The target was a redoxin domain-containing protein from Flavobacterium profundi, or possibly one domain of it, with the sequence: MHSKMKNNFILVFLLCNFCWSQNFDEGTGLSKLNVGDTIPEFKFTNLEGHLINSTEYSGKYIYINFFATWCEPCIREMKLIEKDIWEIHKSNSNFIILSFGREDTDDDIKKFINQRKFTFPIFPDKDRTIYNLFAVSFIPRNYIINPEGIIIYSEGGFYKEEFEKMKEKLNLLLSK

The starting design was a minibinder of 77 residues: MTETEKMTIKQLERKLEMLKKALKKLAELKKERKRRKKKPRSPNGEDDDEFEQQYNDTKKYVKELIRQIQDLIKLLQ

Predicted starting complex, target first:
């Protein structure tokens, strides 16, 4: 019994090596969009009141981050995103970070940016309109979207080992 | 037990530990909040505003952890 389960686990592990990212809640109903899915077009408003269409970023690698201003693990992760991703790649015209504060108001986000001094783009998602396209529950959540609009990385929660693997792959993709 | 169930239980255990820590922090903040309300209004109102933000943020974090735990329990049912 136990040895047969180990053999099936090895086979599943080998098949999943083709998938860049493993998300623990894939297929559970807590995640709506997964690796291989094409993101929908969506619109959001920046802090100046300007309407932005997600299609303005077509052709870029897009790092989408969902957080909340009160979320301690989200903030710890965002410090790593600033240091290890944004600082390295912010001058690459083929790359952007879009970070959305789930249920945070404009004022919550303004205060958060002033207090934390993150330099990547951060937006309110007051009504969960953007978050709800991707998931039902859990923050932080992170996605990487390729230039064709396809999700190539999806992670629910923060896991340092998976962050390091994602960072190495992203650096490779963006160096060419 | 499936690999999905094993991962769900592991996440549940992690969230329960995080909730314990957050509840301890919230209890400490509630005691401090009660102490601050008994004192005359301070001319340094910015410190009181920062404290209230920390208190409210911790309450929201506790509420979110409880919701996440409930969602994980539903996956096991």
């Amino acid at each position: 019994m136990h040895s047969k389960m180990k053999n099936n686990f090895i086979l599943v592990f080998l098949l999943c090596n083709f998938c860049w990212s493993q998300n623990f809640d894939e297929g559970t109903g807590l995640s709506k969009l997964n690796v291989g899915d094409t993101i929908p077009e969506f619109k959001f408003t920046n802090l100046e009141g300007h309407l932005i269409n997600s299609t303005e970023y077509s052709g870029k690698y897009i790092y989408i981050n969902f957080f909340a201003t009160w979320c301690e693990p989200c903030i710890r992760e965002m410090k790593l995103i600033e240091k290890d991703i944004w600082e390295i790649h912010k001058s690459n015209s083929n790359f952007i970070i879009l970070s959305f504060g789930r249920e945070d108001t404009d004022d919550d986000i303004k205060k958060f940016i002033n207090q934390r001094k993150f330099t990547f783009p951060i937006f309110p998602d007051k009504d969960r309109t953007i978050y709800n396209l991707f998931a039902v529950s859990f923050i932080p959540r992170n996605y990487i979207i390729n230039p064709e609009g396809i999700i190539i990385y999806s992670e629910g929660g923060f896991y340092k080992e998976e962050f390091e693997k994602m960072k190495e792959k992203l650096n490779l993709l963006l160096s060419k | 037990m499936t690999e999905t169930e094993k991962m769900t239980i592991k996440q549940l255990e992690r969230k329960l530990e995080m909730l314990k820590k957050a509840l301890k922090k919230l209890a400490e903040l509630k005691k401090e909040r009660k102490r601050r309300k008994k004192k005359p209004r301070s001319p340094n109102g910015e410190d009181d505003d920062e404290f209230e933000q920390q208190y409210n943020d911790t309450k929201k974090y506790v509420k979110e952890l409880i919701r996440q735990i409930q969602d994980l329990i539903k996956l096991l049912q």

The site on the target included the aromatic residues Phe24, Trp70, Phe138 and Tyr159, along with Thr28, Leu30, Pro73, Arg102 and Ile139. The binder's first helix lay against Phe24, Tyr159 and Pro73, while its second ran from Gln115 past Trp70 and Phe138 to Thr28 and Leu30. Each mutant was compared with the template, meaning the best design up to that point. All structures and effects were computed, and none was measured experimentally.

The first mutant, Q68V, replaced a glutamine in the second helix that rested against target Phe138. It ranked far worse than the template and gave no reliable model of the complex. Valine is short, nonpolar and poorly suited to helices, any of which may have mattered.

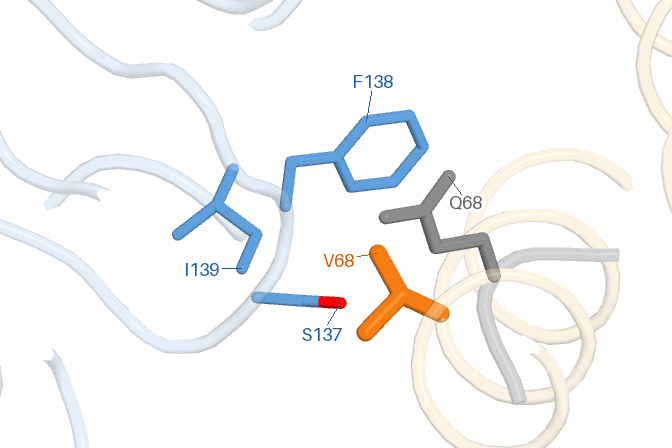
Q68V overlaid on the template's pose beside target Ser137, Phe138 and Ile139, with the old side chain in gray, the new in orange and target residues in blue. These views use one predicted model apiece and draw its polar contacts as dashes; the text counts only contacts that most of the models share.

K60P altered a lysine in the same helix that lay against target Trp70. Predicted binding was much weaker, and the binder could not be placed with confidence. Proline lacks a backbone amide hydrogen and probably disturbed the helix, besides removing the long side chain.

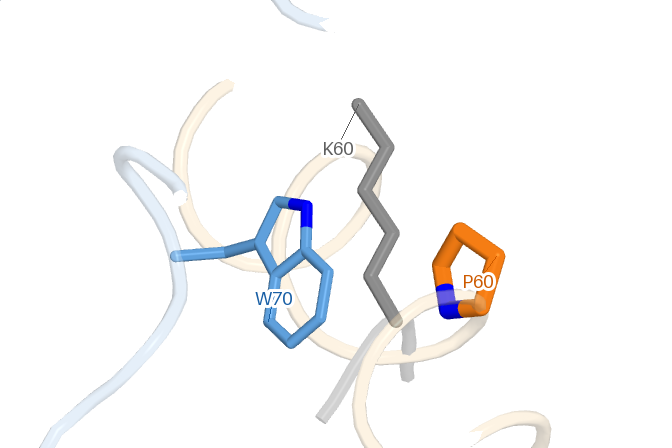
K60P overlaid on the template's pose, with target Trp70.

K60W put a tryptophan in place of that lysine next to target Trp70. The substitution was predicted to be strongly deleterious, with no dependable binding mode. A rigid double ring may not have fitted where a flexible chain had lain.

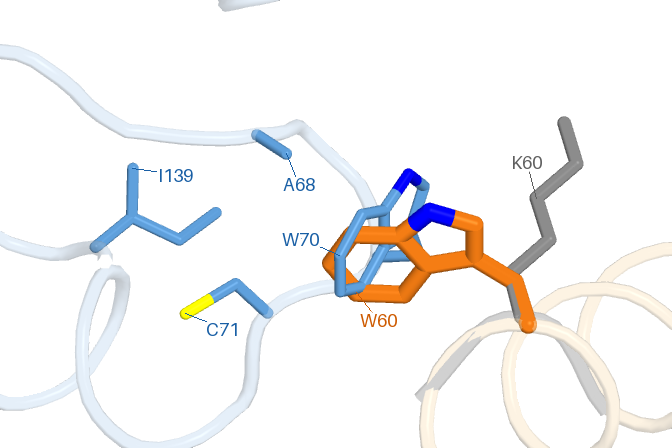
K60W overlaid on the template's pose, with target Ala68, Trp70, Cys71 and Ile139.

A smaller aromatic residue was set against target Trp70 in K60F. This mutant also ranked far worse, and its placement was uncertain. Neither ring could evidently stand in for the slender, charged lysine.

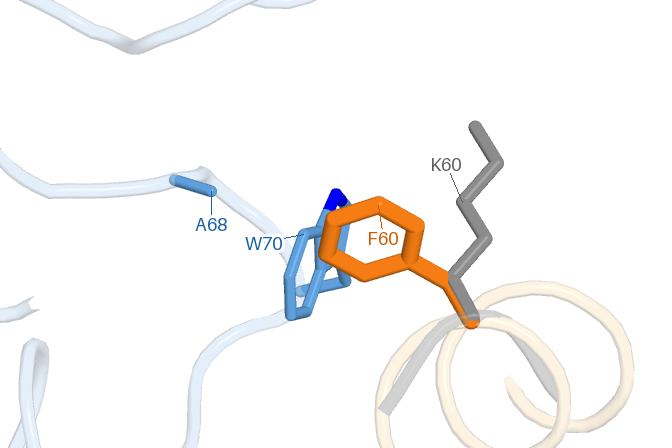
K60F overlaid on the template's pose, with target Ala68 and Trp70.

D57G removed the side chain of an aspartate one turn earlier, which also touched target Trp70. It was predicted to weaken binding, and no trustworthy complex emerged. Glycine offers no side chain for packing and may also have loosened the helix.

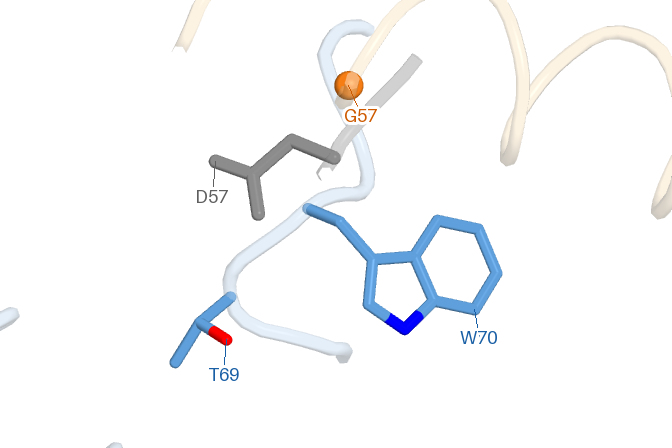
D57G near target Thr69 and Trp70.

In E64H, histidine replaced a glutamate that contacted target Trp70 and formed a salt bridge with target Arg102. The mutant ranked worse. Its contacts could not be assigned reliably, but a largely uncharged ring would be a poor partner for the arginine.

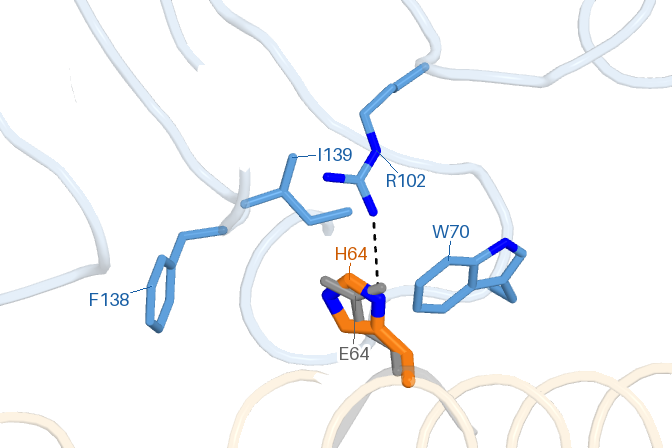
E64H among target Trp70, Arg102, Phe138 and Ile139.

E3A shortened a glutamate at the start of the first helix that had no persistent contact with the target. The predicted effect was neutral. The alanine likewise stayed clear of the target, and although binder Arg14 gained a contact with target Tyr159, this brought no evident benefit.

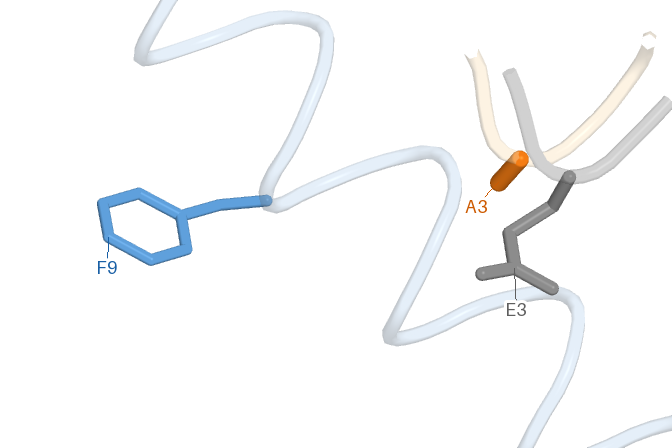
E3A with target Phe9.

D57M exchanged the aspartate beside target Trp70 for a longer, nonpolar methionine. Predicted binding was weaker, and the model left the binder's position in doubt. Since methionine favors helices, flexibility could not account for both results at position 57, and the short acidic side chain itself probably mattered.

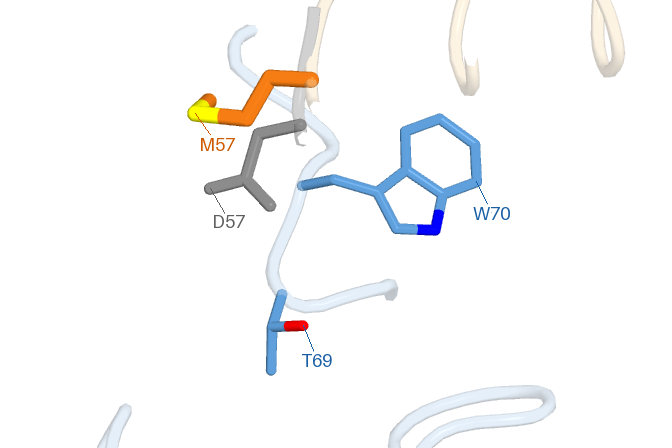
D57M near target Thr69 and Trp70.

K60G stripped away the lysine side chain that lay on target Trp70. It was predicted to weaken binding greatly, again without a credible complex. Taken together, the substitutions at this position suggested a need for lysine's long, flexible chain, its charge, or both.

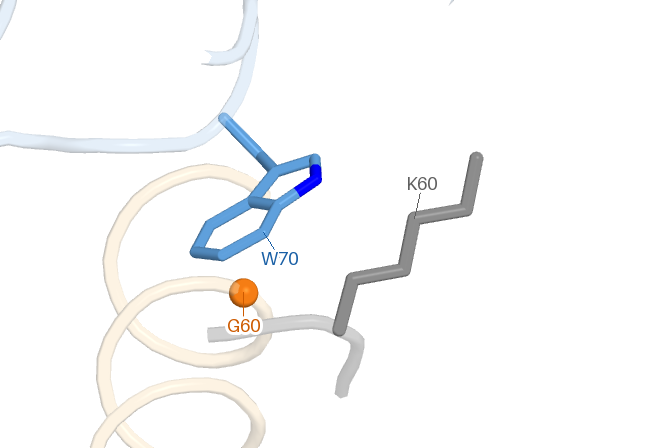
K60G with target Trp70.

E3F placed an aromatic ring at the position of the glutamate that had no lasting target contact. The mutant ranked about level with the template. Phenylalanine found no stable partner either, so position 3 appeared to lie outside the interface.

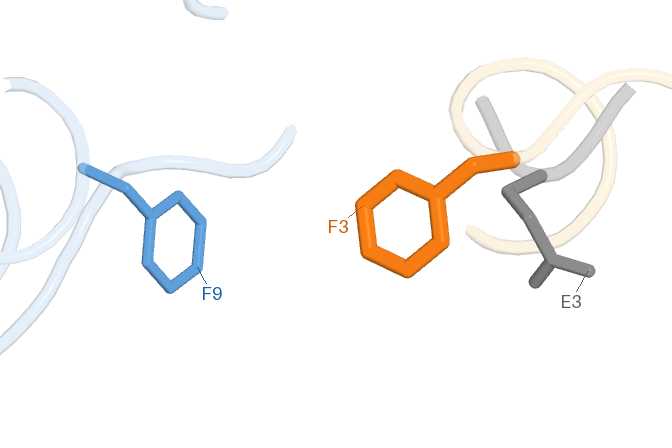
E3F with target Phe9.

K63E reversed the charge of a lysine in the second helix that made no regular contact with the target. The substitution was predicted to be beneficial, and the mutant became the template. The glutamate made no such contact either, so direct interactions did not explain the gain. One possibility was that an acid stabilized the helix between binder Lys60 and Arg67.

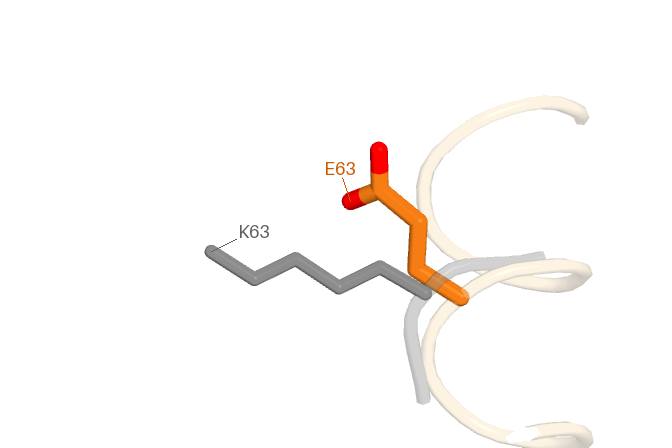
K63E, with no target residue close enough to be drawn.

Q68E was made on this K63E template, in which the glutamine lay against target Phe138 and was hydrogen-bonded to the backbone of target Ile139. Predicted binding was stronger, and the double mutant was carried forward as the template. The glutamate kept both interactions. Elsewhere, binder Arg14 formed a salt bridge with target Glu162, binder Glu64 reached target Ile139, and binder Leu75 regained its starting contact with target Leu30. A carboxylate has nearly the shape of the glutamine amide but accepts hydrogen bonds more strongly, which may have seated the helix more firmly. Valine could not have made this bond through its side chain.

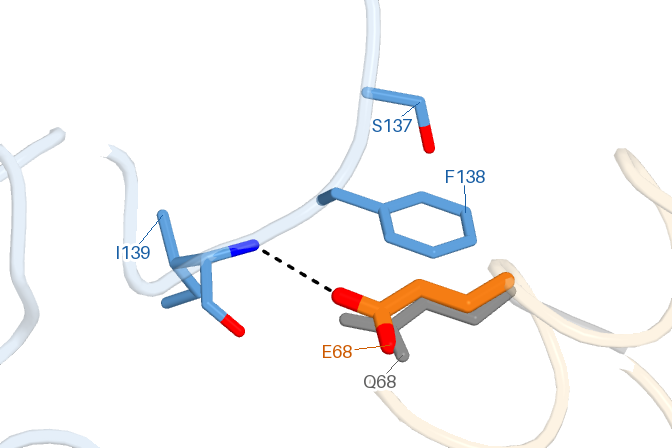
Q68E beside target Ser137, Phe138 and Ile139.

R67K replaced a binder arginine that sat close to the like-charged target Arg102. It was predicted to be neutral. The lysine made no consistent target contact, and binder Met7 lost touch with target Asn23. Any relief from repulsion was apparently small or offset, and the positive charge remained.

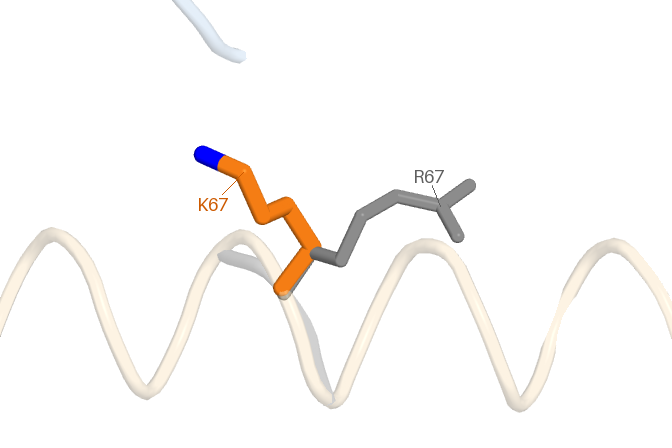
R67K, with no target residue close enough to be drawn.

T4Q lengthened a threonine in the first helix that only grazed target Gly27 and Thr28. The ranking was essentially unchanged. The glutamine formed a hydrogen bond to the backbone of target Phe24 and leaned on target Thr28, but such contacts at the rim may merely have replaced interactions with water.

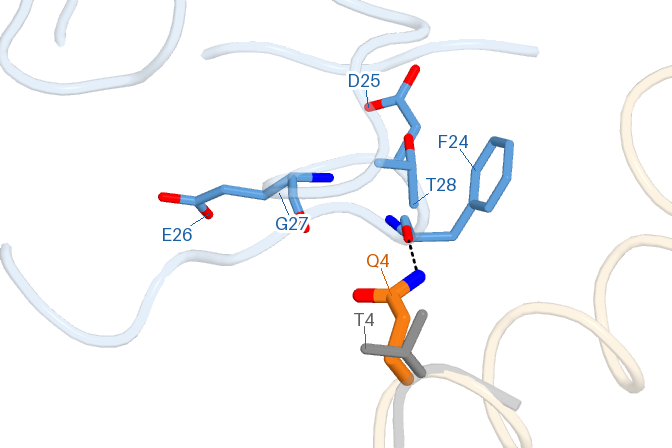
T4Q alongside target Phe24, Asp25, Glu26, Gly27 and Thr28.

K39A truncated a lysine in the binder's loop that did not normally reach the target. Predicted binding was about the same. The alanine also remained out of contact, while binder Tyr61 gained target Trp70 as a neighbor and binder Met7 lost target Asn23. This loop side chain seemed to contribute little.

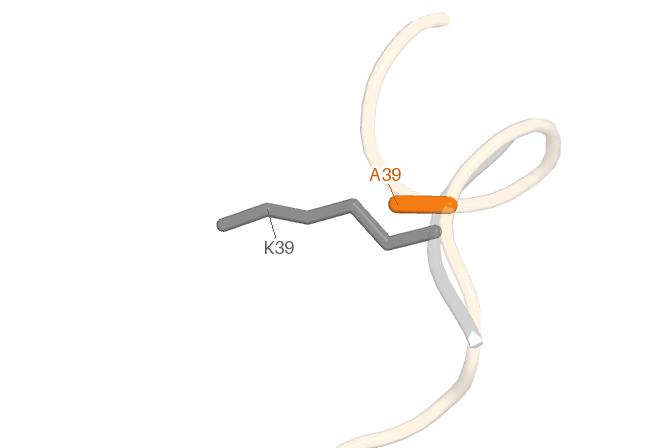
K39A with the template overlaid on the mutant's pose and no target residue close enough to be drawn.

E64D removed one methylene group from the glutamate that touched target Trp70 and Ile139 and paired with target Arg102. The change was predicted to be deleterious. Aspartate kept the salt bridge and the tryptophan contact but no longer reached Ile139. Binder Gln11 lost its hydrogen bond and packing with target Tyr159, and binder Met7 parted from target Asn23. Meanwhile, binder Tyr61 met target Trp70, and binder Arg67 paired with target Glu103 but approached the like-charged target Arg128. The shorter acid may have shifted the whole binder. Together with E64H, this suggested that position 64 needed both charge and reach.

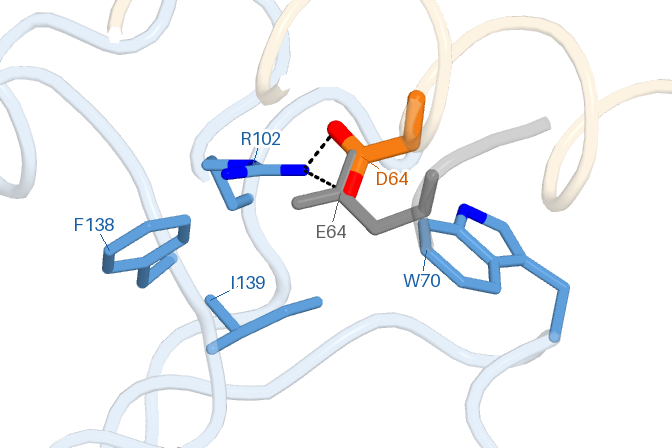
E64D among target Trp70, Arg102, Phe138 and Ile139.

L75F enlarged a leucine near the end of the second helix that nestled against target Thr28 and Leu30. The mutant ranked far worse. Phenylalanine retained only the Thr28 contact, and the salt bridge between binder Arg14 and target Glu162 disappeared, although binder Tyr61 gained a contact with target Trp70. The flat, bulky ring probably did not fit the space that leucine had filled.

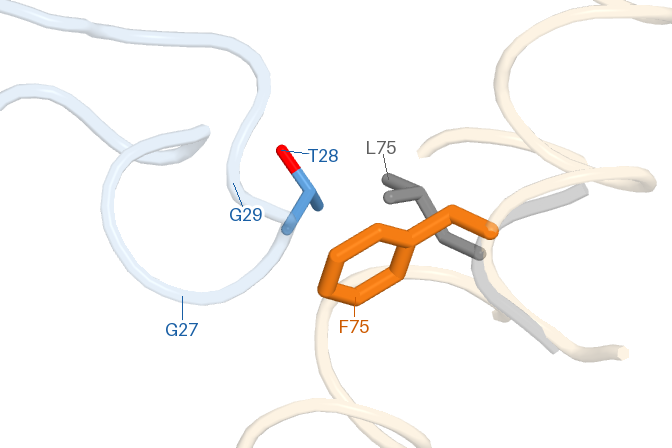
L75F near target Gly27, Thr28 and Gly29, with the template overlaid on the mutant's pose.

The best design overall carried K63E and Q68E, ranked far better than the starting design, and had a confidently predicted interface. Its sequence was: MTETEKMTIKQLERKLEMLKKALKKLAELKKERKRRKKKPRSPNGEDDDEFEQQYNDTKKYVEELIREIQDLIKLLQ

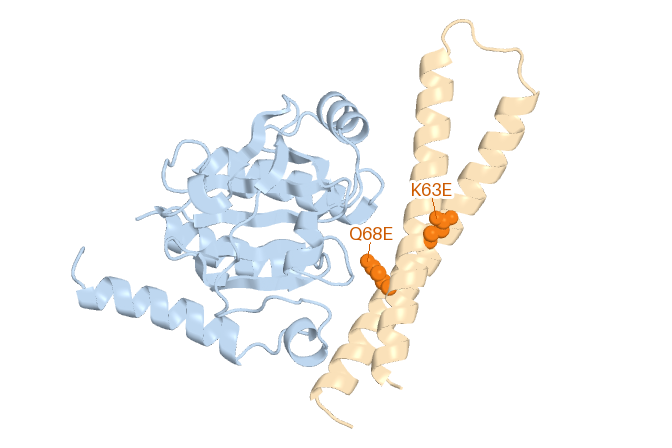
The final complex, with the target in pale blue, the binder in pale orange and the side chains that differ from the start as orange spheres.

The predictions favored a binder whose second helix met the target with closely fitted side chains. Target Trp70 was best served by the short acid Asp57, the long, flexible Lys60 and by Glu64, which also reached target Ile139 and paired with target Arg102. Position 68 favored glutamate, able to lie on target Phe138 while accepting a backbone hydrogen bond from target Ile139, and position 75 favored leucine against target Thr28 and Leu30. Glutamate was also preferred to lysine at position 63, despite lying outside the direct contacts.

Binder Met7, Gln11, Arg14 and Leu72 covered the target's Phe24 and Tyr159 between them, and binder Met18 and Tyr61 met target Pro73, but these were never substituted, so their preferences remained unknown. The changes tried at binder positions 3, 4, 39 and 67 made little difference. The predictions argued against glycine or proline in the helix facing target Trp70, aromatic rings at positions 60 and 75, methionine at 57, valine at 68, and a shorter or uncharged residue at 64.